# Fitting an antibody to ribosomal protein S24e

The target, archaeal 30S ribosomal protein S24e: MNIKILEEVESKLLGIKRLVLEVDHANSATPKREDIKNHIVKKYSVESNLVAVRNIFTNFGMNTSKVIVNIYNNEKDLKFLEPPKGKKVEAKKAA

The starting antibody Fv: VH: EVQLLESGPGLVKPSQTLSLTCTVSGGSDSSYLVVLSWIRQHPGKGLEWIGYIVYRRGTEYNPSLKSRVAMSVDTSKNQFSLTLSSVTAADTAVYYCARLDEEFLFSFIWGQGTLVTVSS VL: DIQMTQSPSSLSASVGDRVTIACRASQSFEFLLNWYQQKPGKAPKLLIYAADLLASGVPSRFSGSGSGTDFTLTISSVRPEDFATYFCQQSLQIPFTFGQGTKVDIK

The two are predicted to dock like this:
């Protein structure tokens, strides 16, 4: 599993660093959120409770996925800004 | 479902201050309601982001309007306010209150809009 | 600031036509582009976020594509309810900016 950072955008007022990742998972299943989270935790040297994997979008017929990750300055901001517990953002690729 | 309703005067004279209030109502999930924005739409044309406020964090304004605009939130009344000073005919627009929805990656959820005409 | 330029400004289409609308950004970015539909007298409604993801309740005939500076909204087979004005918007950085709009009219 190879991870490439496509975009890195910071909102100082919201206290968020947003990453857009490309994940090449050649012949592997769609990446799990925990695996992506662990990679970001290691790469950015941040605590795991500050990292939120928002969306994973797999391109049809390809072994790549686009992933949205938010890194927060503190856990209070994360809990305040992230969707409520158990809510899963189910994204559909447009036809 | 969260609803946003703008109110204020429909007509303002040049050089005066335009004041608008947005009332936030409805919805069963209030944990996400703290990033509020004003956006305006000039007649028959484009949209212009005015700014946003993040509760207890501060404001960011469009640099094109920063010298004339102020925003505030009164959470006890669920009200979000805009003032725009020294208005001209160029400020004639439909003004929308909006919230940023992090679920859809900071896309806007819009109110109904209210027309403000700046005219002598 | 990132400027967003849409083309065309307007177009006419018949029911069943394929419609495409282009949005060009003055600076390159990969993903953080939204599309809104606005009907007369109504507020804009989110159609597409993150360049190619459908918002809740949006029919699958709507699709988005693109990256870098060039983004496209496509309606695969236009229906009567799709005659509206469409706007792109970048959500990468403040000030958030919108395209000028594309009005889709019935031919």
């Amino acid at each position: 599993m190879n991870i490439k950072i496509l975009e890195e955008v910071e909102s100082k007022l919201l206290g968020i660093k947003r990453l857009v990742l490309e994940v090449d998972h050649a012949n592997s299943a769609t990446p799990k959120r925990e695996d992506i989270k662990n990679h970001i935790v290691k790469k950015y040297s941040v605590e795991s409770n500050l990292v939120a994997v928002r969306n994973i979008f797999t391109n049809f017929g390809m072994n790549t996925s686009k992933v949205i990750v938010n890194i927060y300055n503190n856990e209070k901001d994360l809990k305040f800004l992230e969707p409520p517990k158990g809510k899963k953002v189910e994204a559909k690729k447009a036809a | 479902e969260v609803q946003l309703l703008e109110s204020g005067p429909g007509l303002v004279k040049p050089s005066q201050t335009l004041s608008l209030t947005c009332t936030v109502s409805g919805g069963s999930d209030s944990s996400y309601l703290v990033v509020l924005s004003w956006i305006r739409q000039h007649p028959g044309k484009g949209l212009e982001w005015i700014g946003y406020i993040v509760y207890r964090r501060g404001t960011e304004y469009n640099p094109s309007l920063k010298s004339r605009v102020a925003m505030s939130v009164d959470t006890s009344k669920n009200q979000f306010s805009l003032t725009l000073s020294s208005v001209t005919a160029a400020d004639t627009a439909v003004y929308y209150c909006a919230r940023l929805d992090e679920e859809f990656l900071f896309s806007f959820i819009w109110g109904q809009g209210t027309l403000v005409t700046v005219s002598s | 600031d990132i400027q967003m330029t849409q083309s065309p400004s307007s177009l006419s289409a018949s029911v069943g036509d394929r419609v495409t609308i282009a949005c060009r950004a003055s600076q390159s970015f990969e993903f953080l582009l939204n599309w809104y539909q606005q009907k007369p007298g109504k507020a804009p409604k989110l159609l597409i976020y993150a360049a190619d993801l459908l918002a809740s309740g949006v029919p699958s005939r709507f699709s988005g594509s693109g990256s870098g500076t060039d983004f496209t909204l496509t309606i695969s087979s236009v229906r009567p309810e799709d005659f509206a004005t469409y706007f792109c918007q970048q959500s990468l950085q403040i000030p958030f900016t919108f395209g000028q709009g594309t009005k889709v009219d019935i031919k």

Residues marked HC or LC belong to the antibody's heavy or light chain, numbered sequentially along each; unmarked residues are the target's. All structures and effects on binding are computational predictions, not measurements.

At the starting site, the HC meets helical Leu13, Leu14, Asp77 and Phe80 and reaches Arg18 and Arg54 on the strands. The LC covers strand residues including Glu7, Val20, Phe57 and Ile68. Each round modifies the reference, the best design so far.

## Round 1

Problem: Put aspartate in place of both HC Gly58, which grazes Leu13, and HC Glu102, which salt-bridges Arg54, plus arginine in place of LC Tyr49, which has no steady contact. Is this an improvement?

Solution: No, it is a predicted step backward. No reliable pose emerges, so contacts cannot explain the decline.

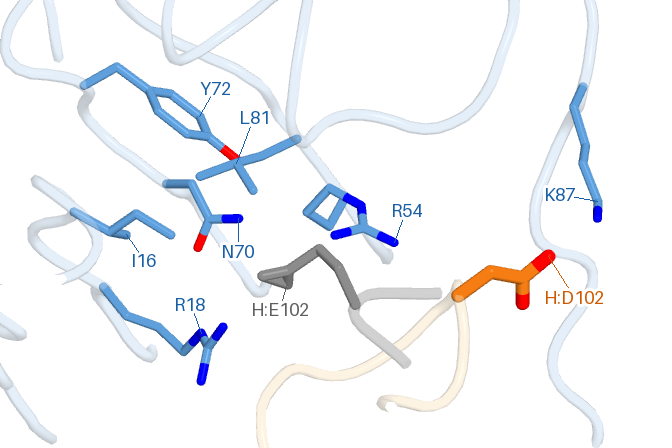
Aspartate in place of HC Glu102, laid onto the earlier pose near Arg18 and Arg54, with the old side chain gray, the new orange and target residues blue. Throughout, dashed lines are the polar contacts of just the one model drawn; some don't hold up in repeat predictions, and the text doesn't count them.

## Round 2

Problem: Try glycine in place of HC Asp29, serine in place of HC Thr59 and aspartate in place of HC Glu102. The first two brush Pro84 and Leu13, respectively; the third pairs with Arg54. Would binding strengthen?

Solution: No, predicted binding stays about the same. HC Asp102 loses the salt bridge but keeps a backbone hydrogen bond to Arg54, suggesting that this bridge is dispensable.

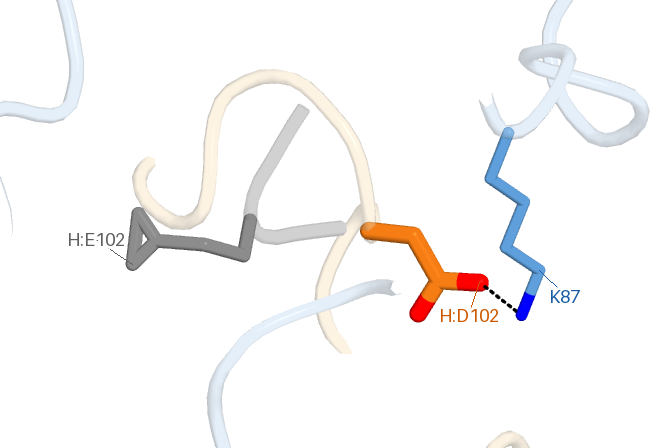
Aspartate in place of HC Glu102 near Lys87, with the old binder laid onto the new pose.

## Round 3

Problem: HC Arg57 bonds to Leu13's backbone and Asp77, HC Glu103 skims Arg54, and HC Phe106 rests on Ile16 and Arg18. Characterise the effect of valine, threonine and glutamate in their respective places.

Solution: Unfavourable: predicted binding suffers, and the pose is uncertain. Valine cannot reproduce arginine's polar bonds, and glutamate lacks a packing ring; either may matter.

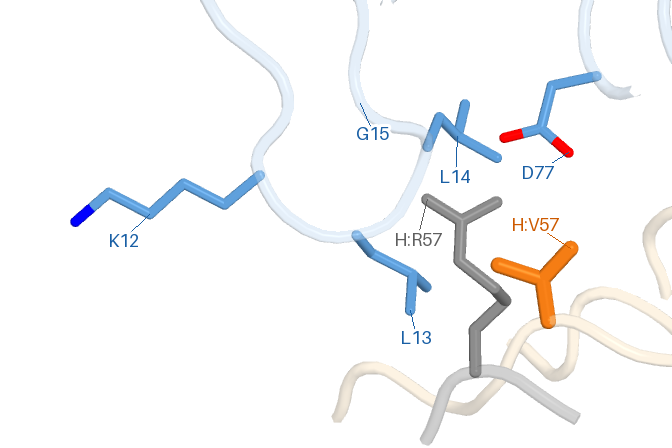
Valine in place of HC Arg57, near Leu13 and Asp77.

## Round 4

Problem: Take glutamate in place of HC Val34, lysine in place of HC Glu60 and glycine in place of LC Leu54. The originals pack on Phe80, pack on Leu13 and graze Lys92 and Ala94, respectively. Does affinity fall?

Solution: Yes, predicted affinity falls sharply, with no dependable pose. Placing a charge beside hydrophobic Phe80 is one possible cost.

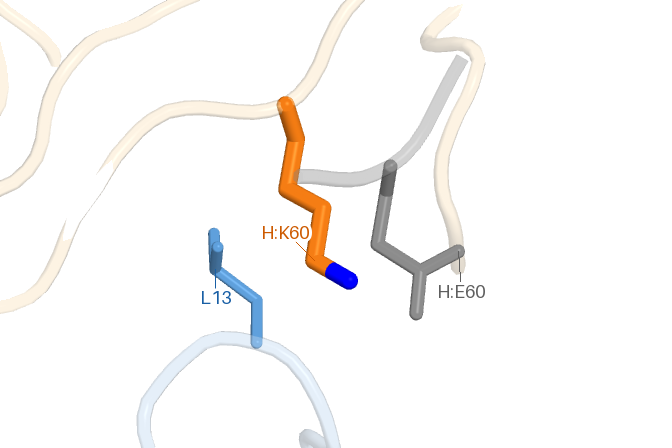
Lysine in place of HC Glu60, beside Leu13.

## Round 5

Problem: HC Val54 covers Leu13 and Leu14, HC Gly58 grazes Leu13, and HC Glu103 skims Arg54. In your view, do glycine, tryptophan and aspartate in their respective places make the antibody stick better?

Solution: No, modelled binding is much worse, and no convincing pose forms. Removing valine's side chain plausibly sacrifices hydrophobic packing on the leucines.

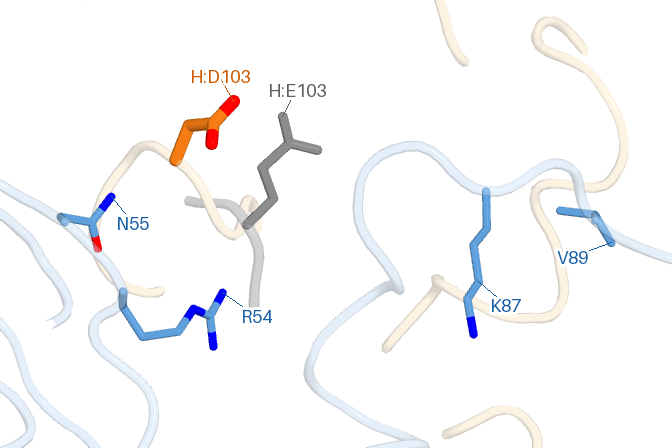
Aspartate in place of HC Glu103, near Arg54 and Lys87.

## Round 6

Problem: Use phenylalanine in place of HC Tyr52, which lies against Leu13; proline in place of HC Phe106, against Ile16 and Arg18; and leucine in place of LC Phe29, which brushes Glu7. Variant and reference bind about equally: true or false?

Solution: False; the variant is predicted to bind far worse and has no trustworthy pose. Proline removes an aromatic surface and may also distort CDR-H3.

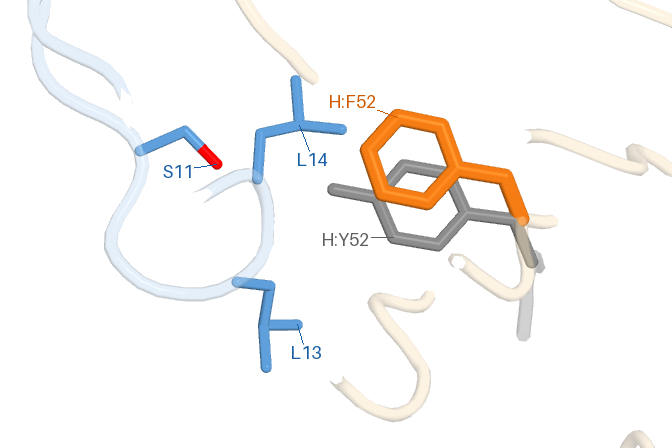
Phenylalanine in place of HC Tyr52, near Leu13 and Leu14.

## Round 7

Problem: Put lysine in place of HC Asp29 and serine in place of HC Gly58, both marginal contacts, and tyrosine in place of LC Phe31, which nestles among Val20, Phe57, Lys66 and Ile68. Does this improve on the reference?

Solution: No, it is a large predicted step backward, without a settled pose. The added hydroxyl may suit that mostly nonpolar patch poorly.

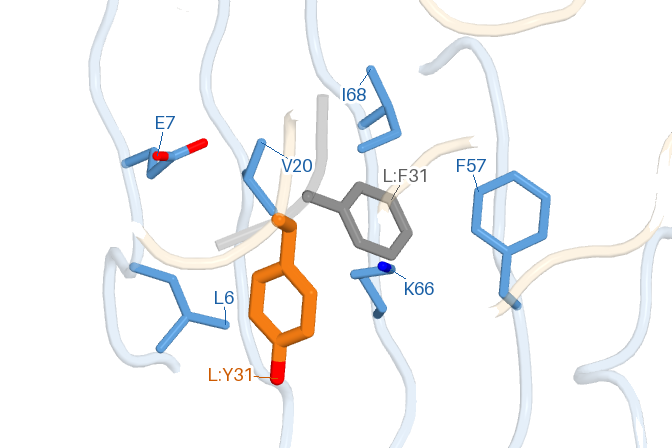
Tyrosine in place of LC Phe31, among Val20, Phe57, Lys66 and Ile68.

## Round 8

Problem: HC Val54, HC Arg57 and HC Gly58 all meet Leu13, with the arginine also bridging to Asp77. With leucine, tyrosine and tryptophan in their respective places, would binding strengthen?

Solution: No, it is expected to weaken greatly, and the pose is unresolved. The added bulk may crowd CDR-H2, while tyrosine cannot form the salt bridge.

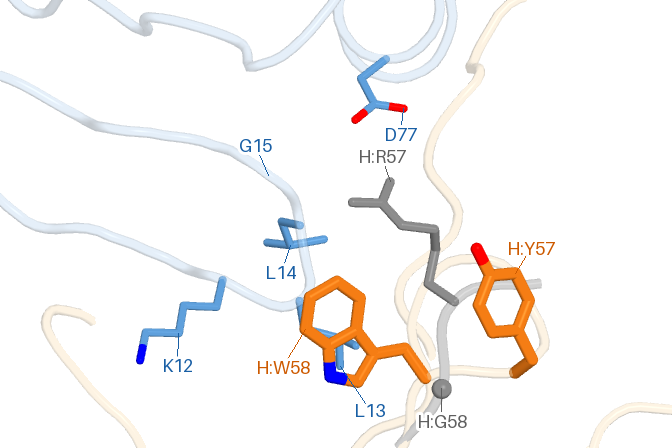
Tyrosine in place of HC Arg57 and tryptophan in place of HC Gly58, laid onto the earlier pose near Leu13 and Asp77.

## Round 9

Problem: Consider tyrosine in place of HC Val34, which packs on Phe80; aspartate in place of HC Glu103, which skims Arg54; and glutamate in place of LC Leu53, which contacts Phe57 and Ala91. How would you characterise the effect?

Solution: Favourable: predicted binding improves greatly, and this becomes the reference. HC Asp103 salt-bridges Arg54, LC Glu53 stays on Phe57, and HC Leu105 joins it there. HC Tyr34 makes no steady contact. The charge pair may help, but the same aspartate appears in round 5's decline, so credit belongs to the combination.

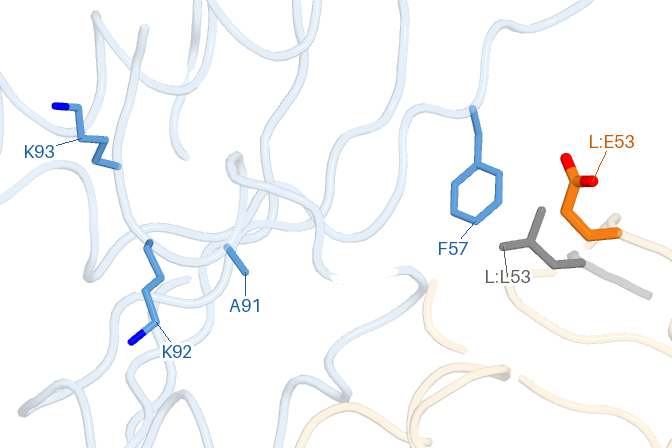
Glutamate in place of LC Leu53, near Phe57 and Lys93.

## Round 10

Problem: HC Tyr32 brushes Leu81, HC Phe106 now rests on Leu14 and Arg18, and LC Leu92 lies on Glu7 and Val9. Do threonine, tyrosine and lysine in their respective places reduce affinity?

Solution: Yes, computed affinity drops steeply. LC Lys92 gains a salt bridge to Glu7 and HC Tyr106 keeps its neighbours, but HC Glu102 loses a bridge to Arg18, and packing on Asn55 and Ile68 slips. The new charge pair apparently cannot compensate.

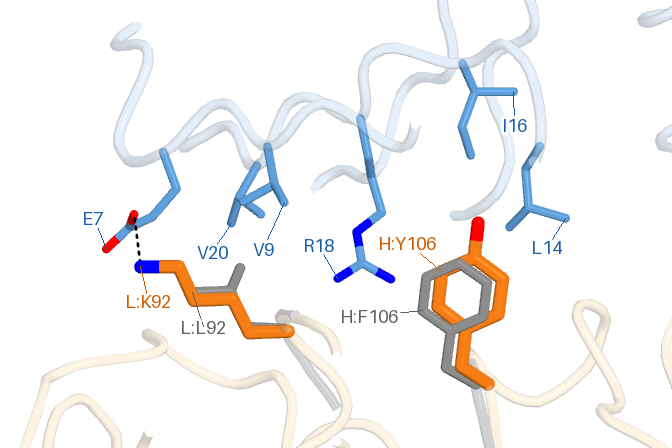
Lysine in place of LC Leu92 and tyrosine in place of HC Phe106, near Glu7, Val9, Leu14 and Arg18.

## Round 11

Problem: Next come valine in place of HC Tyr52, on Leu13; serine in place of HC Arg57, on Leu13, Phe80 and Asp77; and proline in place of LC Phe31, on the Val20–Phe57 patch. Does the antibody stick better?

Solution: No, predicted binding is far worse. HC Val52 only grazes Leu13, HC Ser57 keeps the hydrogen bond but loses Asp77, and LC Pro31 misses Phe57 and Ile68. These smaller side chains probably lack the necessary reach.

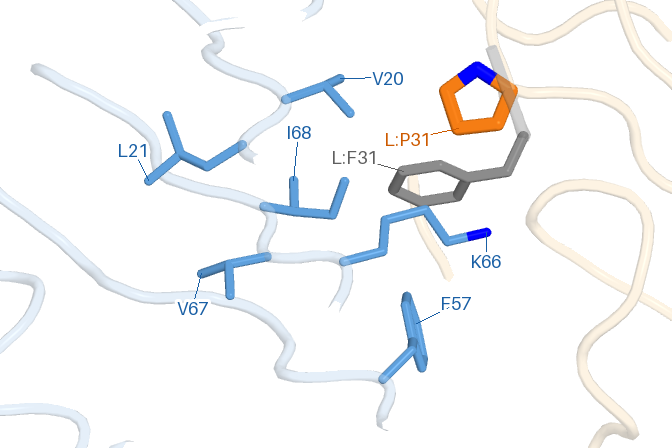
Proline in place of LC Phe31, near Val20, Phe57, Lys66 and Ile68.

## Round 12

Problem: Use glycine in place of HC Tyr32, arginine in place of LC Gln93 and leucine in place of LC Phe31. The first two brush Leu81 and Val9, respectively; the third covers Val20, Phe57, Lys66 and Ile68. Binding is about equal: true or false?

Solution: False; the variant is predicted to bind better and becomes the reference. LC Leu31 covers the same patch, LC Arg93 only brushes Val9, and HC Gly32 has no steady contact. LC Glu30 trades a like-charge approach to Glu7 for a backbone hydrogen bond. That relief may help, though no substitution is isolated.

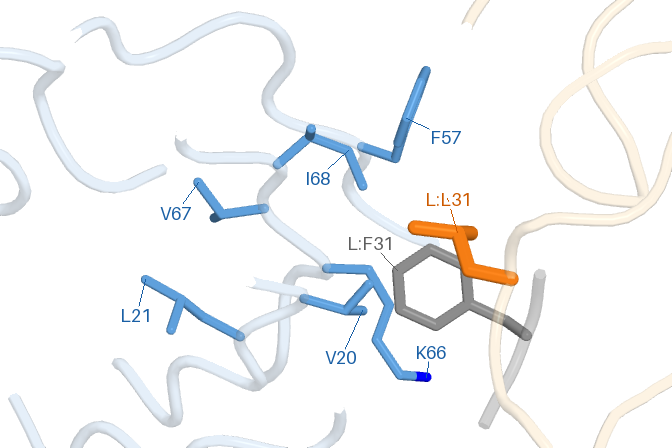
Leucine in place of LC Phe31, among Val20, Phe57, Lys66 and Ile68.

## Round 13

Problem: HC Gly27 lacks steady contact, HC Leu105 packs on Asn55, Phe57 and Ile68, and LC Phe29 brushes Glu7. Are asparagine, phenylalanine and isoleucine in their respective places an improvement?

Solution: No, the prediction is a large step backward. The pose moves, HC Phe105 exchanges Phe57 for Arg54, and LC Leu31 loses Val20 and Ile68. LC Glu30 gains a bridge to Lys66 but again nears Glu7's charge. Disturbed packing on the strands is a likely cost.

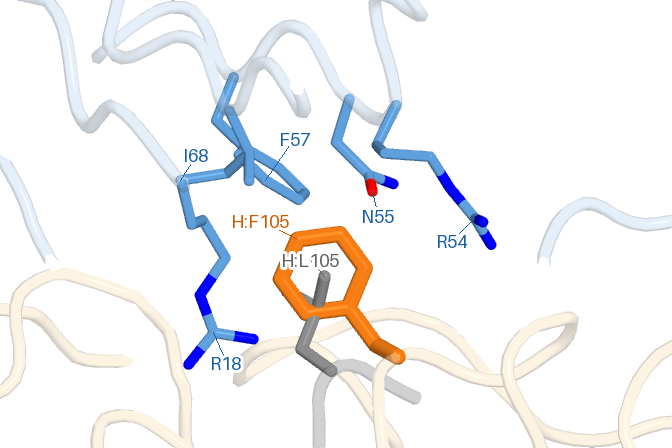
Phenylalanine in place of HC Leu105, near Arg54, Asn55, Phe57 and Ile68.

## Round 14

Problem: Put asparagine in place of HC Ser28 and arginine in place of HC Asp29, neither in steady contact, and methionine in place of LC Leu32, which touches Val20. Would binding strengthen?

Solution: No, it is expected to weaken. The antibody shifts, and LC Met32 lies on Arg18 instead, while both HC positions still lack steady contact. Leucine's branched shape may suit Val20 better.

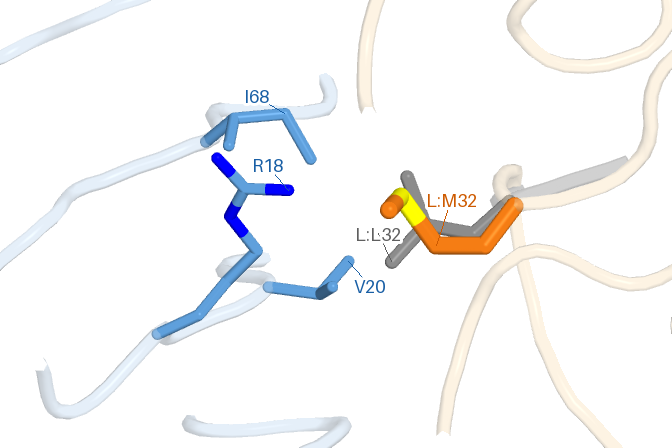
Methionine in place of LC Leu32, near Arg18 and Val20.

## Round 15

Problem: HC Tyr52 packs on Leu13, HC Gly58 grazes it, and HC Glu102 has a backbone hydrogen bond to Arg54. Characterise phenylalanine, serine and tyrosine in their respective places.

Solution: Unfavourable: modelled binding suffers. Those contacts survive and HC Tyr102 adds Leu81, but in the altered pose HC Val54 and HC Arg57 both let go of Leu14. That looser hold may outweigh the gains.

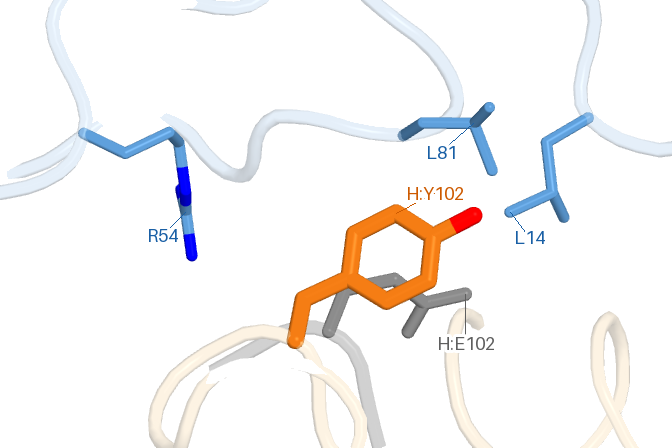
Tyrosine in place of HC Glu102, near Leu14, Arg54 and Leu81.

## Round 16

Problem: Take phenylalanine in place of both HC Glu102, bonded to Arg54, and HC Leu105, on Asn55, Phe57 and Ile68, with glutamine in place of HC Asp103, which now only skims Arg54 and Pro83. Does affinity fall?

Solution: Yes, predicted affinity falls. In a shifted pose, HC Phe102 reaches Leu14 and Leu81, HC Gln103 takes over the Arg54 bond, and HC Phe105 keeps its partners, while HC Val35 loses Leu14. Contacts explain little here, but removing negative charge near Arg18 and Arg54 may hurt.

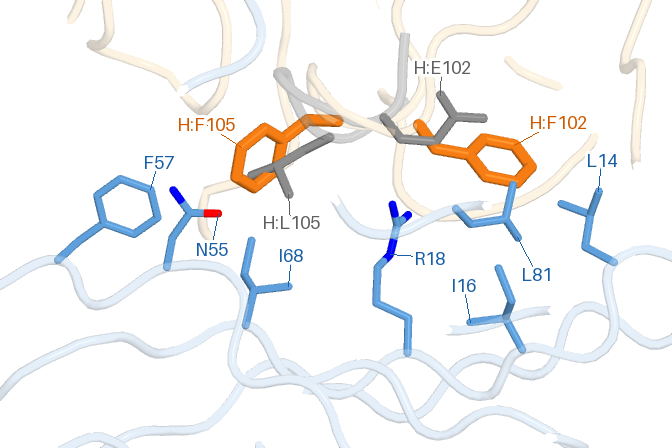
Phenylalanine in place of HC Leu105 and HC Glu102, near Leu14, Phe57, Ile68 and Leu81.

## Round 17

Problem: HC Glu60 packs on Leu13, HC Phe106 on Leu14 and Arg18, and LC Leu92 on Glu7 and Val9. Would you say phenylalanine, isoleucine and phenylalanine in their respective places make the antibody stick better?

Solution: No, computed binding is much worse. LC Phe92 keeps its contacts, but HC Phe60 and HC Ile106 only graze Leu13 and Arg18, respectively. The pose moves and HC Arg57 loses its hydrogen bonds to the leucines' backbone, probably loosening the hold on that helix.

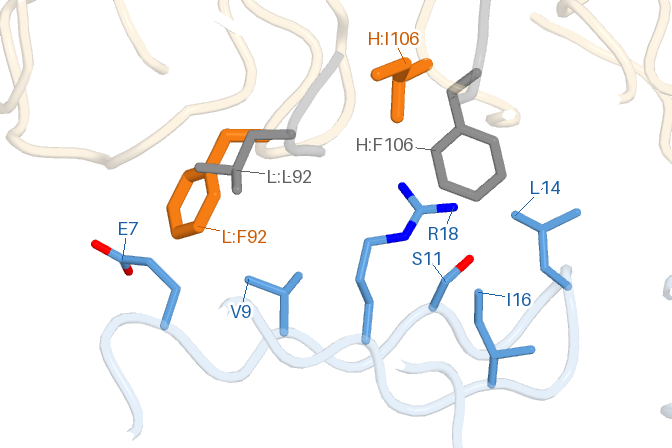
Isoleucine in place of HC Phe106 and phenylalanine in place of LC Leu92, near Glu7, Val9, Leu14 and Arg18.

## The design and its lessons

The best design comes from round 12 and carries HC Gly32, HC Tyr34, HC Asp103, LC Leu31, LC Glu53 and LC Arg93. It is predicted to bind far better than the start, with a confidently modelled interface.

Its sequence: VH: EVQLLESGPGLVKPSQTLSLTCTVSGGSDSSGLYVLSWIRQHPGKGLEWIGYIVYRRGTEYNPSLKSRVAMSVDTSKNQFSLTLSSVTAADTAVYYCARLDEDFLFSFIWGQGTLVTVSS VL: DIQMTQSPSSLSASVGDRVTIACRASQSFELLLNWYQQKPGKAPKLLIYAADELASGVPSRFSGSGSGTDFTLTISSVRPEDFATYFCQQSLRIPFTFGQGTKVDIK

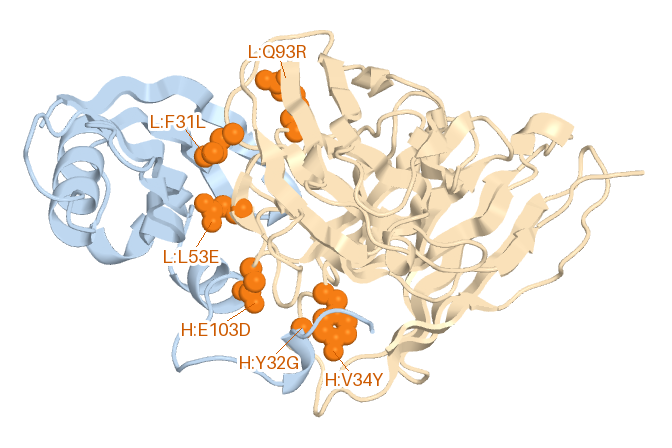
The final complex, with the target pale blue, the binder pale orange and side chains that differ from the start as orange spheres.

Because substitutions come in groups, advice on single positions is inference. Around Leu13 and Leu14, the predictions favour packing by HC Val35, HC Tyr52, HC Val54, HC Glu60 and HC Phe106. They also favour the long, positive HC Arg57, which reaches both the leucines' backbone and Asp77.

On the strands, they favour nonpolar side chains of moderate size: leucines at HC 105, LC 31, LC 32 and LC 92, covering Val9, Val20, Phe57 and Ile68. Near Arg54, they favour keeping HC 102 and HC 103 acidic, although the final hold there is a backbone hydrogen bond.

They disfavour variants that replace HC Arg57, HC Gly58 or HC Phe106, enlarge HC Leu105, or put tyrosine or proline at LC 31. Above all, they favour preserving the fit on both helix and strands over gaining a new contact at its expense.